# Antibody replacements at a largely helical site on a DUF1330 protein

The target, a DUF1330 domain-containing protein from Pseudomonadota: MAAYLIADVDITDAAVFEEYRRDVPATEARYGGRYIARGGATKVLEGDWEPHRLVIVEFPNMASLMEWYDSPEYGRLKAIRERSARTRIIALEGMIPTD

The starting antibody Fv: VH: EVQLVQSGAEVKKPGESLKISCKGSGYTSTNLFIAWVRQMPGKGLEWMGMILPLLSYTRYSPSFQGQVTISADKSITTAYLQWSSLKASDTAMYYCARDPSPTSHSLFYWGQGTLVTVSS VL: DIVMTQTPLSSPVTLGQPASISCRSSQSLLHSNGKNYLSWLQQRPGQPPRLLIYKASNRASGVPDRFSGSGAGTDFTLKISRVEAEDVGVYYCMQGLDEPYTFGGGTKVEIK

Predicted complex (target, then binder):
């Protein structure tokens, strides 16, 4: 089953965050990750949730997502992200496509 | 089977440009880095940098940043190592190498090497 | 940069006898994920390098079981239980934890 990294990113230091933004896609791709959404415009349809920068990355499975998250190459980037943004991140287990 | 086939030996003069190639075959994943490694005559191995061809994303050792260019073609099967102006000190054997797994962080597959000789 | 120091620089060995090569790193190669990012490579005369061991102790496919790796953190060892003529060459350790990836200076194994 695919797994999804879903992140709501409130950038607090754009110059430093650019280092993270530049380098993180290659670390995700190495573990089979691909972007589904990367800071696209959002429209609030109901309620009052309004994400800052919403990122969705699909991985082949939860194991690959966790291997990436726990990897040395991501660990260095995580430190950059933490000092340049406030984030809420979850890993969501997907379902097998039907039809 | 995975194979990395490099371009042939080169004999050059200082100041000339050069682009050598590493063509991969026999693998289904394009998500993995291809590294370049230098071995100067009689010396050990030096990691120069790597490229993820899928994203044209490069990483360089600080020792080689600005000294060479690593690139890949649009088909993502061939990586290149390039000098704009060769020096005699660039005389070495150059290998490409590839890690088949994101978690191993090692170089399983190696090209046969490209000998570059730079002399007056 | 993580400095990798190999000893000995040269290891002349009688055919059929064991060989042992040491590699030390300037920083721990053990990541918080529990893995040690240390590899051993063999380079026979006139040939490209060949991976023997990855993540400290895992033998690469096709590598004879006379080769074994051990160690953790900053100290690692490659052992050849019985040296054969085909084992002549230079052996390198490599760290894959932190960029730039770095190699030890090499250990030449030769038959005396």
């Amino acid at each position: 089953m695919a797994a999804y990294l879903i992140a709501d990113v409130d950038i607090t230091d754009a110059a430093v965050f650019e280092e993270y933004r530049r380098d993180v896609p290659a670390t995700e791709a190495r573990y089979g990750g691909r972007y589904i959404a990367r800071g696209g415009a959002t429209k609030v349809l109901e309620g009052d949730w309004e994400p800052h920068r919403l990122v969705i990355v699909e991985f082949p499975n939860m194991a690959s997502l966790m291997e990436w998250y726990d990897s040395p190459e991501y660990g260095r980037l995580k430190a950059i992200r933490e000092r340049s943004a406030r984030t809420r991140i979850i890993a969501l287990e997907g379902m097998i496509p039907t039809d | 089977e995975v194979q990395l086939v490099q371009s042939g030996a080169e004999v050059k003069k200082p100041g000339e440009s050069l682009k050598i190639s590493c063509k991969g075959s026999g693998y289904t994943s394009t998500n993995l880095f291809i590294a370049w490694v230098r071995q100067m005559p009689g010396k050990g191995l030096e990691w120069m940098g790597m490229i993820l061809p899928l994203l044209s994303y490069t990483r360089y050792s600080p020792s080689f940043q600005g000294q060479v260019t690593i690139s890949a073609d649009k088909s993502i099967t061939t990586a290149y190592l390039q000098w704009s102006s060769l020096k005699a000190s660039d005389t070495a054997m150059y290998y490409c190498a590839r890690d088949p797994s994101p978690t191993s962080h090692s170089l399983f597959y190696w090209g046969q090497g490209t000998l570059v000789t730079v002399s007056s | 940069d993580i400095v990798m120091t190999q000893t000995p620089l040269s290891s002349p060995v009688t055919l059929g006898q064991p060989a042992s090569i040491s590699c030390r790193s300037s920083q721990s190669l053990l990541h918080s994920n529990g893995k040690n990012y240390l590899s051993w490579l063999q380079q026979r005369p006139g040939q490209p390098p060949r991976l023997l061991i990855y993540k400290a102790s895992n033998r690469a496919s096709g590598v004879p079981d006379r080769f074994s790796g051990s160690g953790a953190g900053t100290d690692f060892t490659l052992k050849i239980s019985r040296v054969e003529a085909e084992d002549v060459g230079v052996y390198y350790c490599m760290q894959g934890l932190d960029e730039p990836y770095t190699f030890g200076g090499g250990t030449k194994v030769e038959i005396k």

The site was mostly helical and spanned two stretches of the target, R22 to G32 and E67 to R76. Heavy-chain loops covered the first and reached into the second, where light-chain loops gathered around target P72. Residues are numbered sequentially along each chain, not by an antibody scheme.

All structures were computed, and each change in binding is a prediction rather than a measurement.

## 1. Heavy-chain D99→E + light-chain H31→Y

Heavy-chain D99 formed a salt bridge with target R30, and light-chain H31 rested against target P72. With both replaced, the antibody was expected to be a stronger binder, and it became the best design so far.

The glutamate kept the bridge, while the tyrosine covered target S71 as well as P72. Heavy-chain N31 and P102 gained hydrogen bonds to target R30. A longer acid and a broader ring may both have improved the fit, but their effects were not separated.

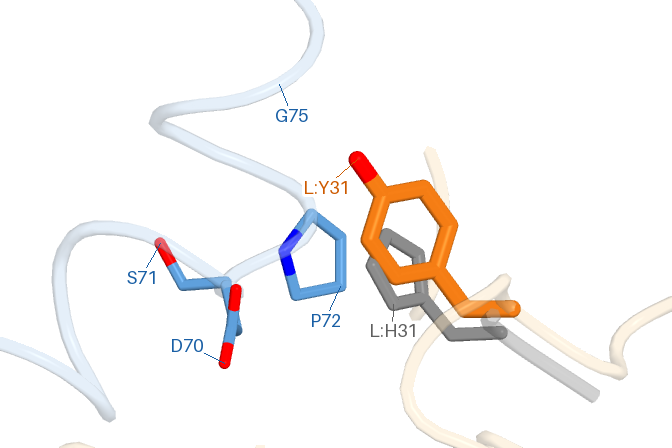
Light-chain H31→Y, with the old side chain in gray, the new one in orange, and target D70, S71, P72 and G75 in blue. The close-ups each come from a single predicted structure, whose polar contacts are dashed; the text goes by what most predictions agree on, which may be fewer bonds.

## 2. Heavy-chain S101→R

Heavy-chain S101 only grazed target R30. Arginine here was expected to give a weaker binder. It found no lasting contact with the target, and a bulky positive side chain may have been unwelcome so near the positive R30.

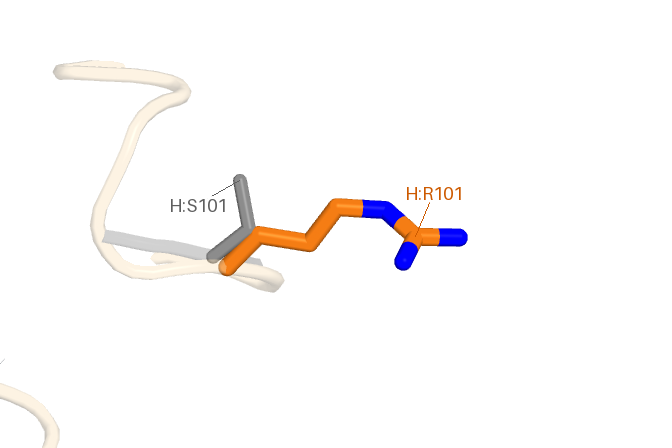
Heavy-chain S101→R, with no target residue near enough to draw.

## 3. Heavy-chain H105→N

Heavy-chain H105 lay against target P72 and hydrogen-bonded to target E73. Predicted binding was about the same after the replacement, so histidine stayed.

Asparagine traded those contacts for a hydrogen bond to target R30, while heavy-chain N31 lost its bond to that residue's backbone. Gains and losses may have roughly cancelled.

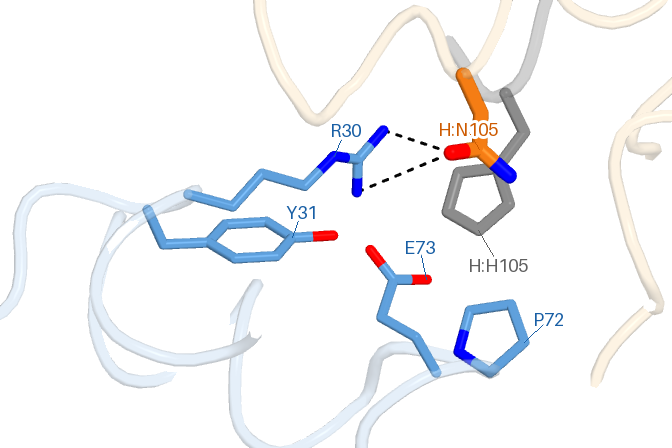
Heavy-chain H105→N among target R30, Y31, P72 and E73.

## 4. Heavy-chain Y57→G

Heavy-chain Y57 hydrogen-bonded to target D23 and packed against both D23 and A26. The glycine variant was expected to be a far weaker binder. No steady contact remained at this position, which suggested that the ring, its hydroxyl or both were important supports for the interface.

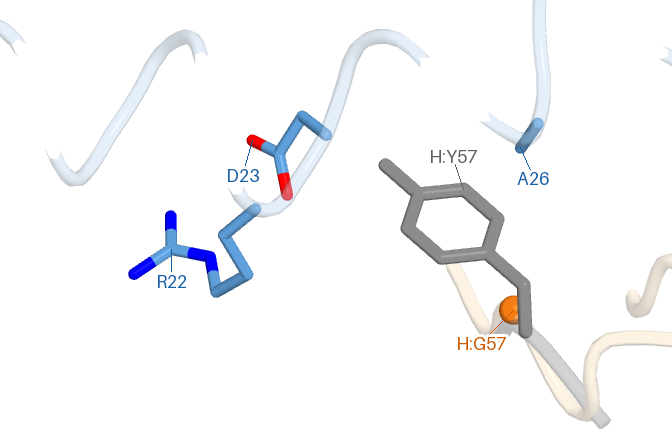
Heavy-chain Y57→G beside target R22, D23 and A26.

## 5. Heavy-chain P102→W

Heavy-chain P102 nestled against target R30 and Y31, bonding to both through its backbone. A weaker binder was expected from this step.

Tryptophan merely brushed target E67. Heavy-chain H105 picked up a hydrogen bond to target Y31, but heavy-chain N31 lost its bond to target R30. The compact, rigid proline probably held a loop shape that a large ring could not maintain.

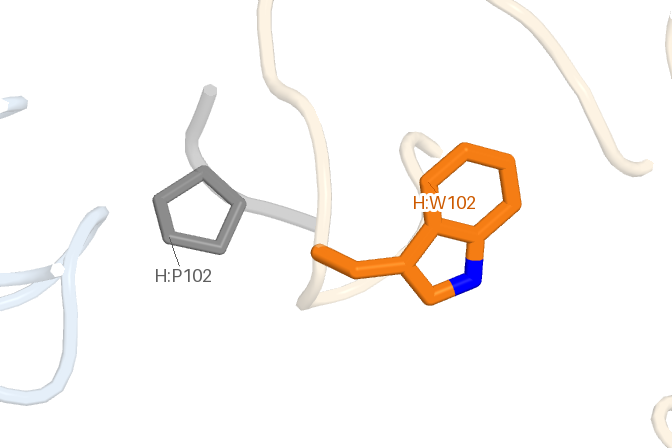
Heavy-chain P102→W, with the old binder laid onto the new pose and no target residue close enough to show.

## 6. Light-chain K35→N

Light-chain K35 had no stable contact with the target. Its replacement was expected to make a stronger binder and was carried forward.

Asparagine made no stable contact either, so the contacts did not explain the gain. An indirect effect on the loop's charge or shape was possible.

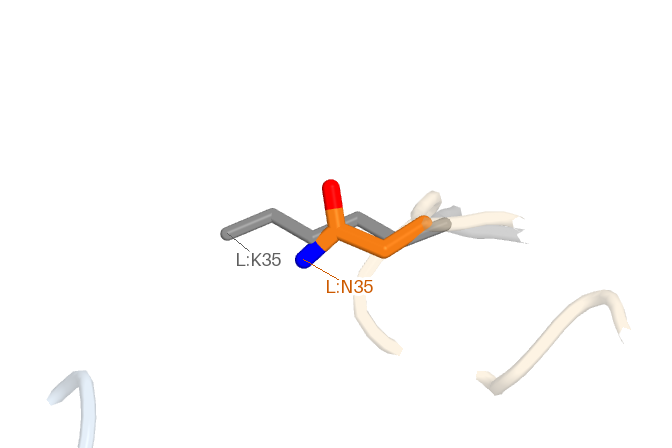
Light-chain K35→N, with no target residue within drawing distance.

## 7. Heavy-chain T103→H

Heavy-chain T103 sat against target E67. With histidine, the design was expected to be a weaker binder. The ring made only glancing contact with target Y31 and E67, and likely fitted less snugly than the small, branched threonine.

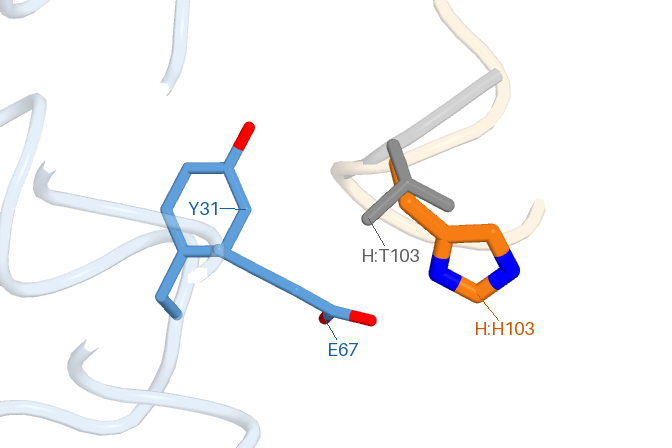
Heavy-chain T103→H near target Y31 and E67.

## 8. Heavy-chain Y57→F + R59→N

Both heavy-chain residues engaged target D23, Y57 through a hydrogen bond and packing, and R59 through a salt bridge. R59 also lay near the like charge of target R76. The double replacement was expected to yield a much weaker binder.

Phenylalanine still packed against target D23 and A26 but had no hydroxyl to offer, and asparagine made no steady contact. Losing both polar links to D23 was the likely cost, though neither replacement was tested alone.

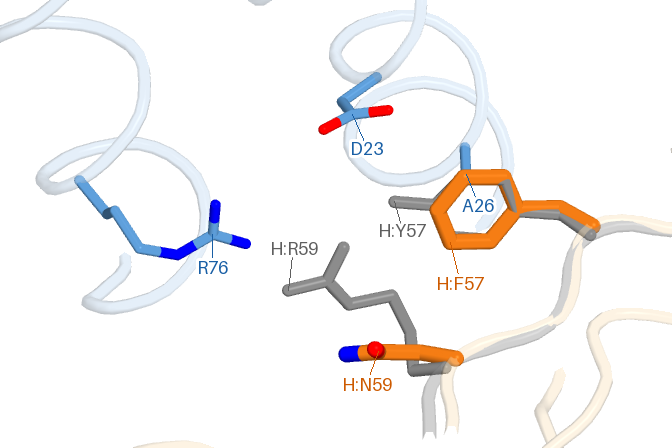
Heavy-chain Y57→F + R59→N with target D23, A26 and R76.

## 9. Heavy-chain N31→W + light-chain N33→R

Each asparagine touched a target residue and hydrogen-bonded to its backbone: heavy-chain N31 at A29, and light-chain N33 at D70. This variant was expected to be a far weaker binder than the best design so far.

Tryptophan only skimmed target A29 and R30, and heavy-chain L52 lost contact with R30. Arginine reached target M66 and formed a salt bridge with target D70, whose backbone now bonded to light-chain S32. These gains apparently could not replace the close fit of the two short amides.

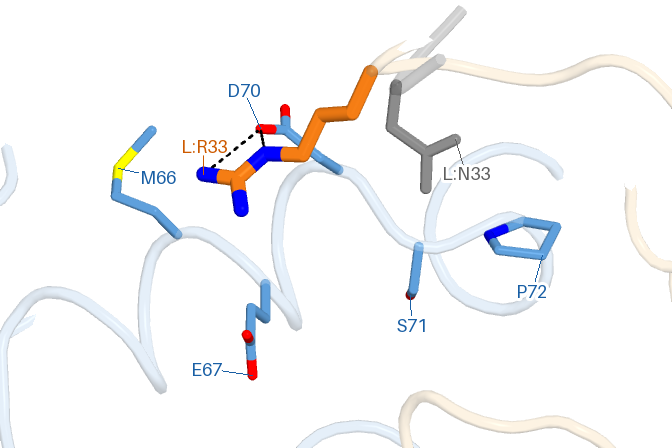
Light-chain N33→R alongside target M66, E67, D70, S71 and P72.

## 10. Heavy-chain N31→S + P102→F

Heavy-chain N31 bonded to the backbone of target A29, while heavy-chain P102 held target R30 and Y31. Together, the replacements were expected to produce a weaker binder.

Serine preserved the A29 bond, but phenylalanine had no lasting contact. Heavy-chain T103 shifted from target E67 to R30, and heavy-chain L52 came away from R30. Given step 5, the loss of proline was the likelier cause, although serine may have contributed.

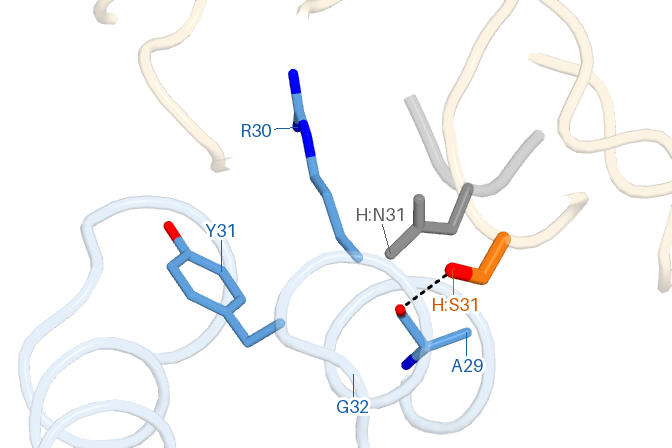
Heavy-chain N31→S next to target A29, R30, Y31 and G32.

## 11. Light-chain N33→G

Light-chain N33 leaned on target D70 and bonded to its backbone. Removing the side chain was expected to leave a weaker binder. Glycine kept neither interaction, which probably accounted for the decline, and it may also have loosened the loop.

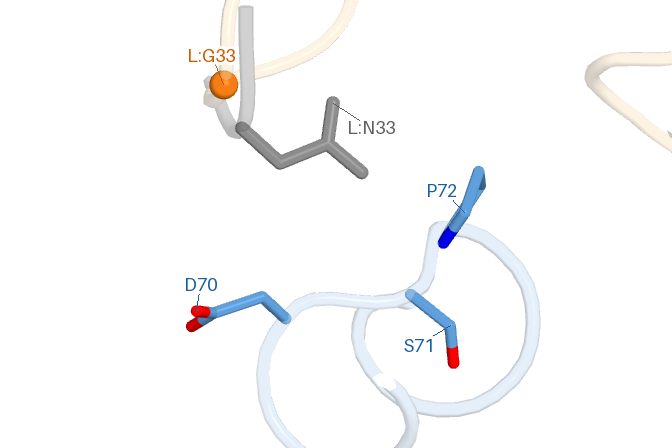
Light-chain N33→G facing target D70, S71 and P72.

## 12. Light-chain N33→S

The same asparagine, partner to the backbone of target D70, was next exchanged for serine. The result was expected to be a weaker binder.

Serine scarcely reached D70, although light-chain Y31 gained a bond to the backbone of target S71. Polarity alone seemed insufficient without the reach of asparagine.

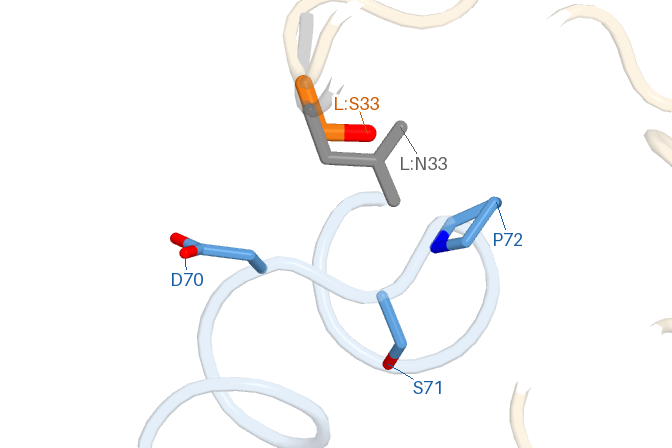
Light-chain N33→S by target D70, S71 and P72.

## 13. Heavy-chain N31→Y + Y57→A

Heavy-chain N31 bonded to the backbone of target A29, and heavy-chain Y57 engaged target D23 and A26. A much weaker binder was expected from this pair.

The new tyrosine lay on target R30, which heavy-chain L52 no longer touched, and alanine hardly met target A26. Both positions lost their hydrogen bonds, a plausible cause, but the share of each was unknown.

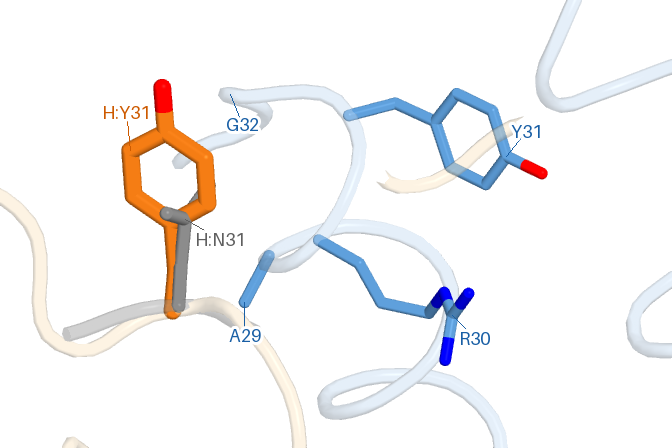
Heavy-chain N31→Y with target A29, R30, Y31 and G32.

## 14. Heavy-chain N31→I

This step changed only heavy-chain N31, which touched target A29 and bonded to its backbone. The isoleucine variant was expected to be a far weaker binder.

Isoleucine packed against target A29 and R30, but its side chain could not hydrogen-bond. Heavy-chain L52 also lost contact with target R30, and heavy-chain P102 lost its bond to target Y31. A small polar residue here probably helped seat the neighboring loops.

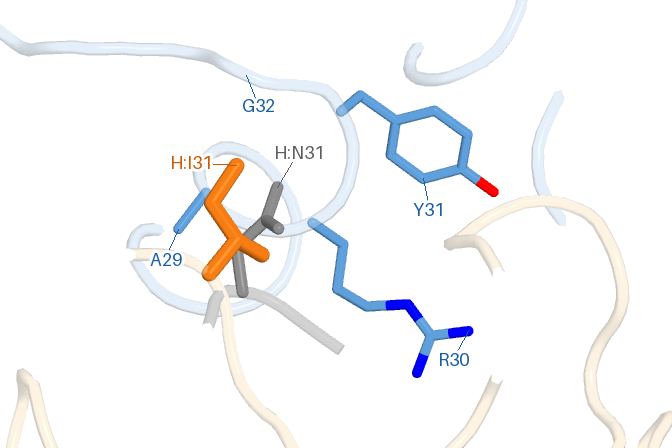
Heavy-chain N31→I near target A29, R30, Y31 and G32.

## 15. Heavy-chain F33→Y

The ring of heavy-chain F33 lay against target R30. With tyrosine, the antibody was expected to be a stronger binder, and it became the best design so far.

The contact with R30 persisted and no new bond appeared, leaving the gain unexplained by contacts. The hydroxyl may have suited the polar surroundings of the arginine.

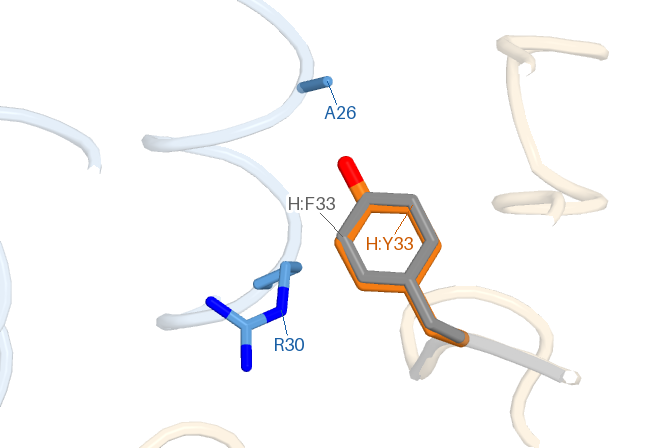
Heavy-chain F33→Y beside target A26 and R30.

## 16. Heavy-chain Y57→N

Heavy-chain Y57 still covered target D23 and A26 and hydrogen-bonded to D23. Asparagine in its place was expected to give a weaker binder.

It kept the A26 contact but was probably too short to reach D23. That remaining contact may explain why the penalty was milder than with glycine.

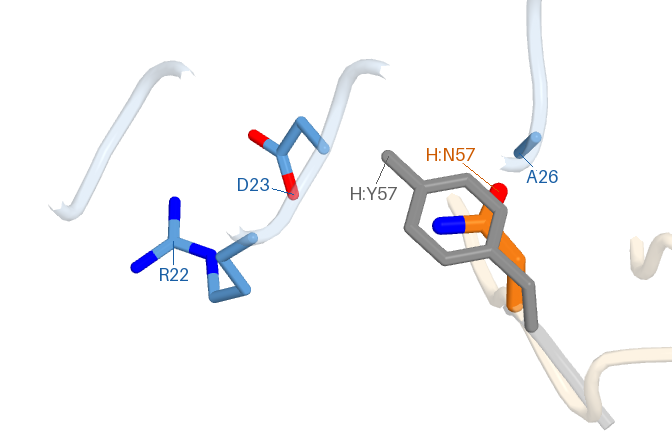
Heavy-chain Y57→N opposite target R22, D23 and A26.

## 17. Heavy-chain L55→W + R59→H

Heavy-chain L55 rested on target P25 and A26. Heavy-chain R59 lay near target R76 and by now showed no salt bridge to D23. The variant was expected to be a far weaker binder.

Tryptophan extended the packing to target A29, histidine made no steady contact, and heavy-chain Y57 lost its hydrogen bond to target D23. That loss may have outweighed the added packing, and either replacement could have caused it.

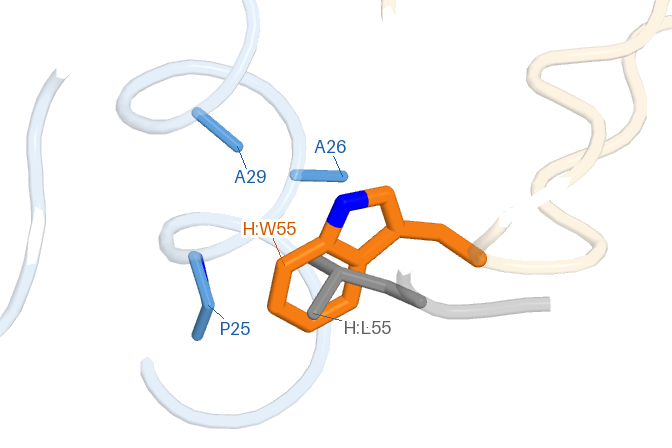
Heavy-chain L55→W with target P25, A26 and A29.

## The final design

The best design overall: VH: EVQLVQSGAEVKKPGESLKISCKGSGYTSTNLYIAWVRQMPGKGLEWMGMILPLLSYTRYSPSFQGQVTISADKSITTAYLQWSSLKASDTAMYYCAREPSPTSHSLFYWGQGTLVTVSS VL: DIVMTQTPLSSPVTLGQPASISCRSSQSLLYSNGNNYLSWLQQRPGQPPRLLIYKASNRASGVPDRFSGSGAGTDFTLKISRVEAEDVGVYYCMQGLDEPYTFGGGTKVEIK

It carried heavy-chain F33→Y + D99→E and light-chain H31→Y + K35→N. It was expected to be a far stronger binder than the start, and its interface was modelled with confidence.

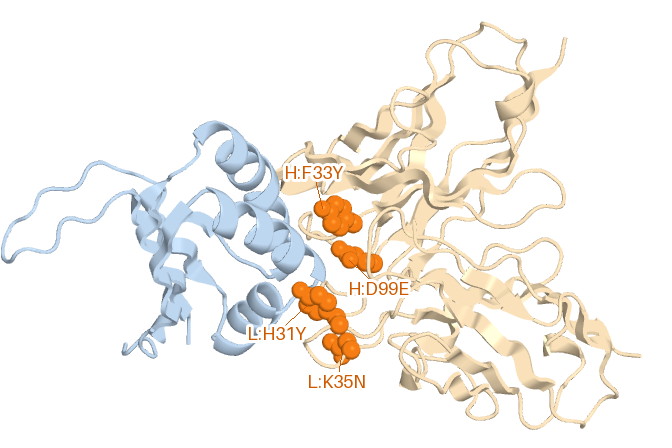
The whole final complex, with the target in pale blue, the binder in pale orange and side chains that differ from the start as orange spheres.

## What the predictions favored

Around target R30, the predictions favored an acid at heavy-chain 99, tyrosine at heavy-chain 33 and proline at heavy-chain 102, with heavy-chain L52 alongside. Target P72 was surrounded by the rings and nonpolar surface of light-chain Y31, Y37 and L97. Heavy-chain E99 and light-chain Y31 were tested only as a pair, while asparagine was preferred to lysine at light-chain 35 without any steady contact.

Well-placed hydrogen bonds appeared to carry much of the rest: heavy-chain Y57 to target D23, heavy-chain N31 to the backbone of target A29, and light-chain N33 to the backbone of target D70. Heavy-chain R59 was best left in place, though it was never changed alone, whereas heavy-chain 105 tolerated asparagine.

The predictions disfavored shortening heavy-chain Y57 or light-chain N33, placing hydrophobic residues at heavy-chain 31, and adding bulk at heavy-chain 101 to 103. Extra packing tended not to improve predicted binding when it came at the cost of one of those three hydrogen bonds.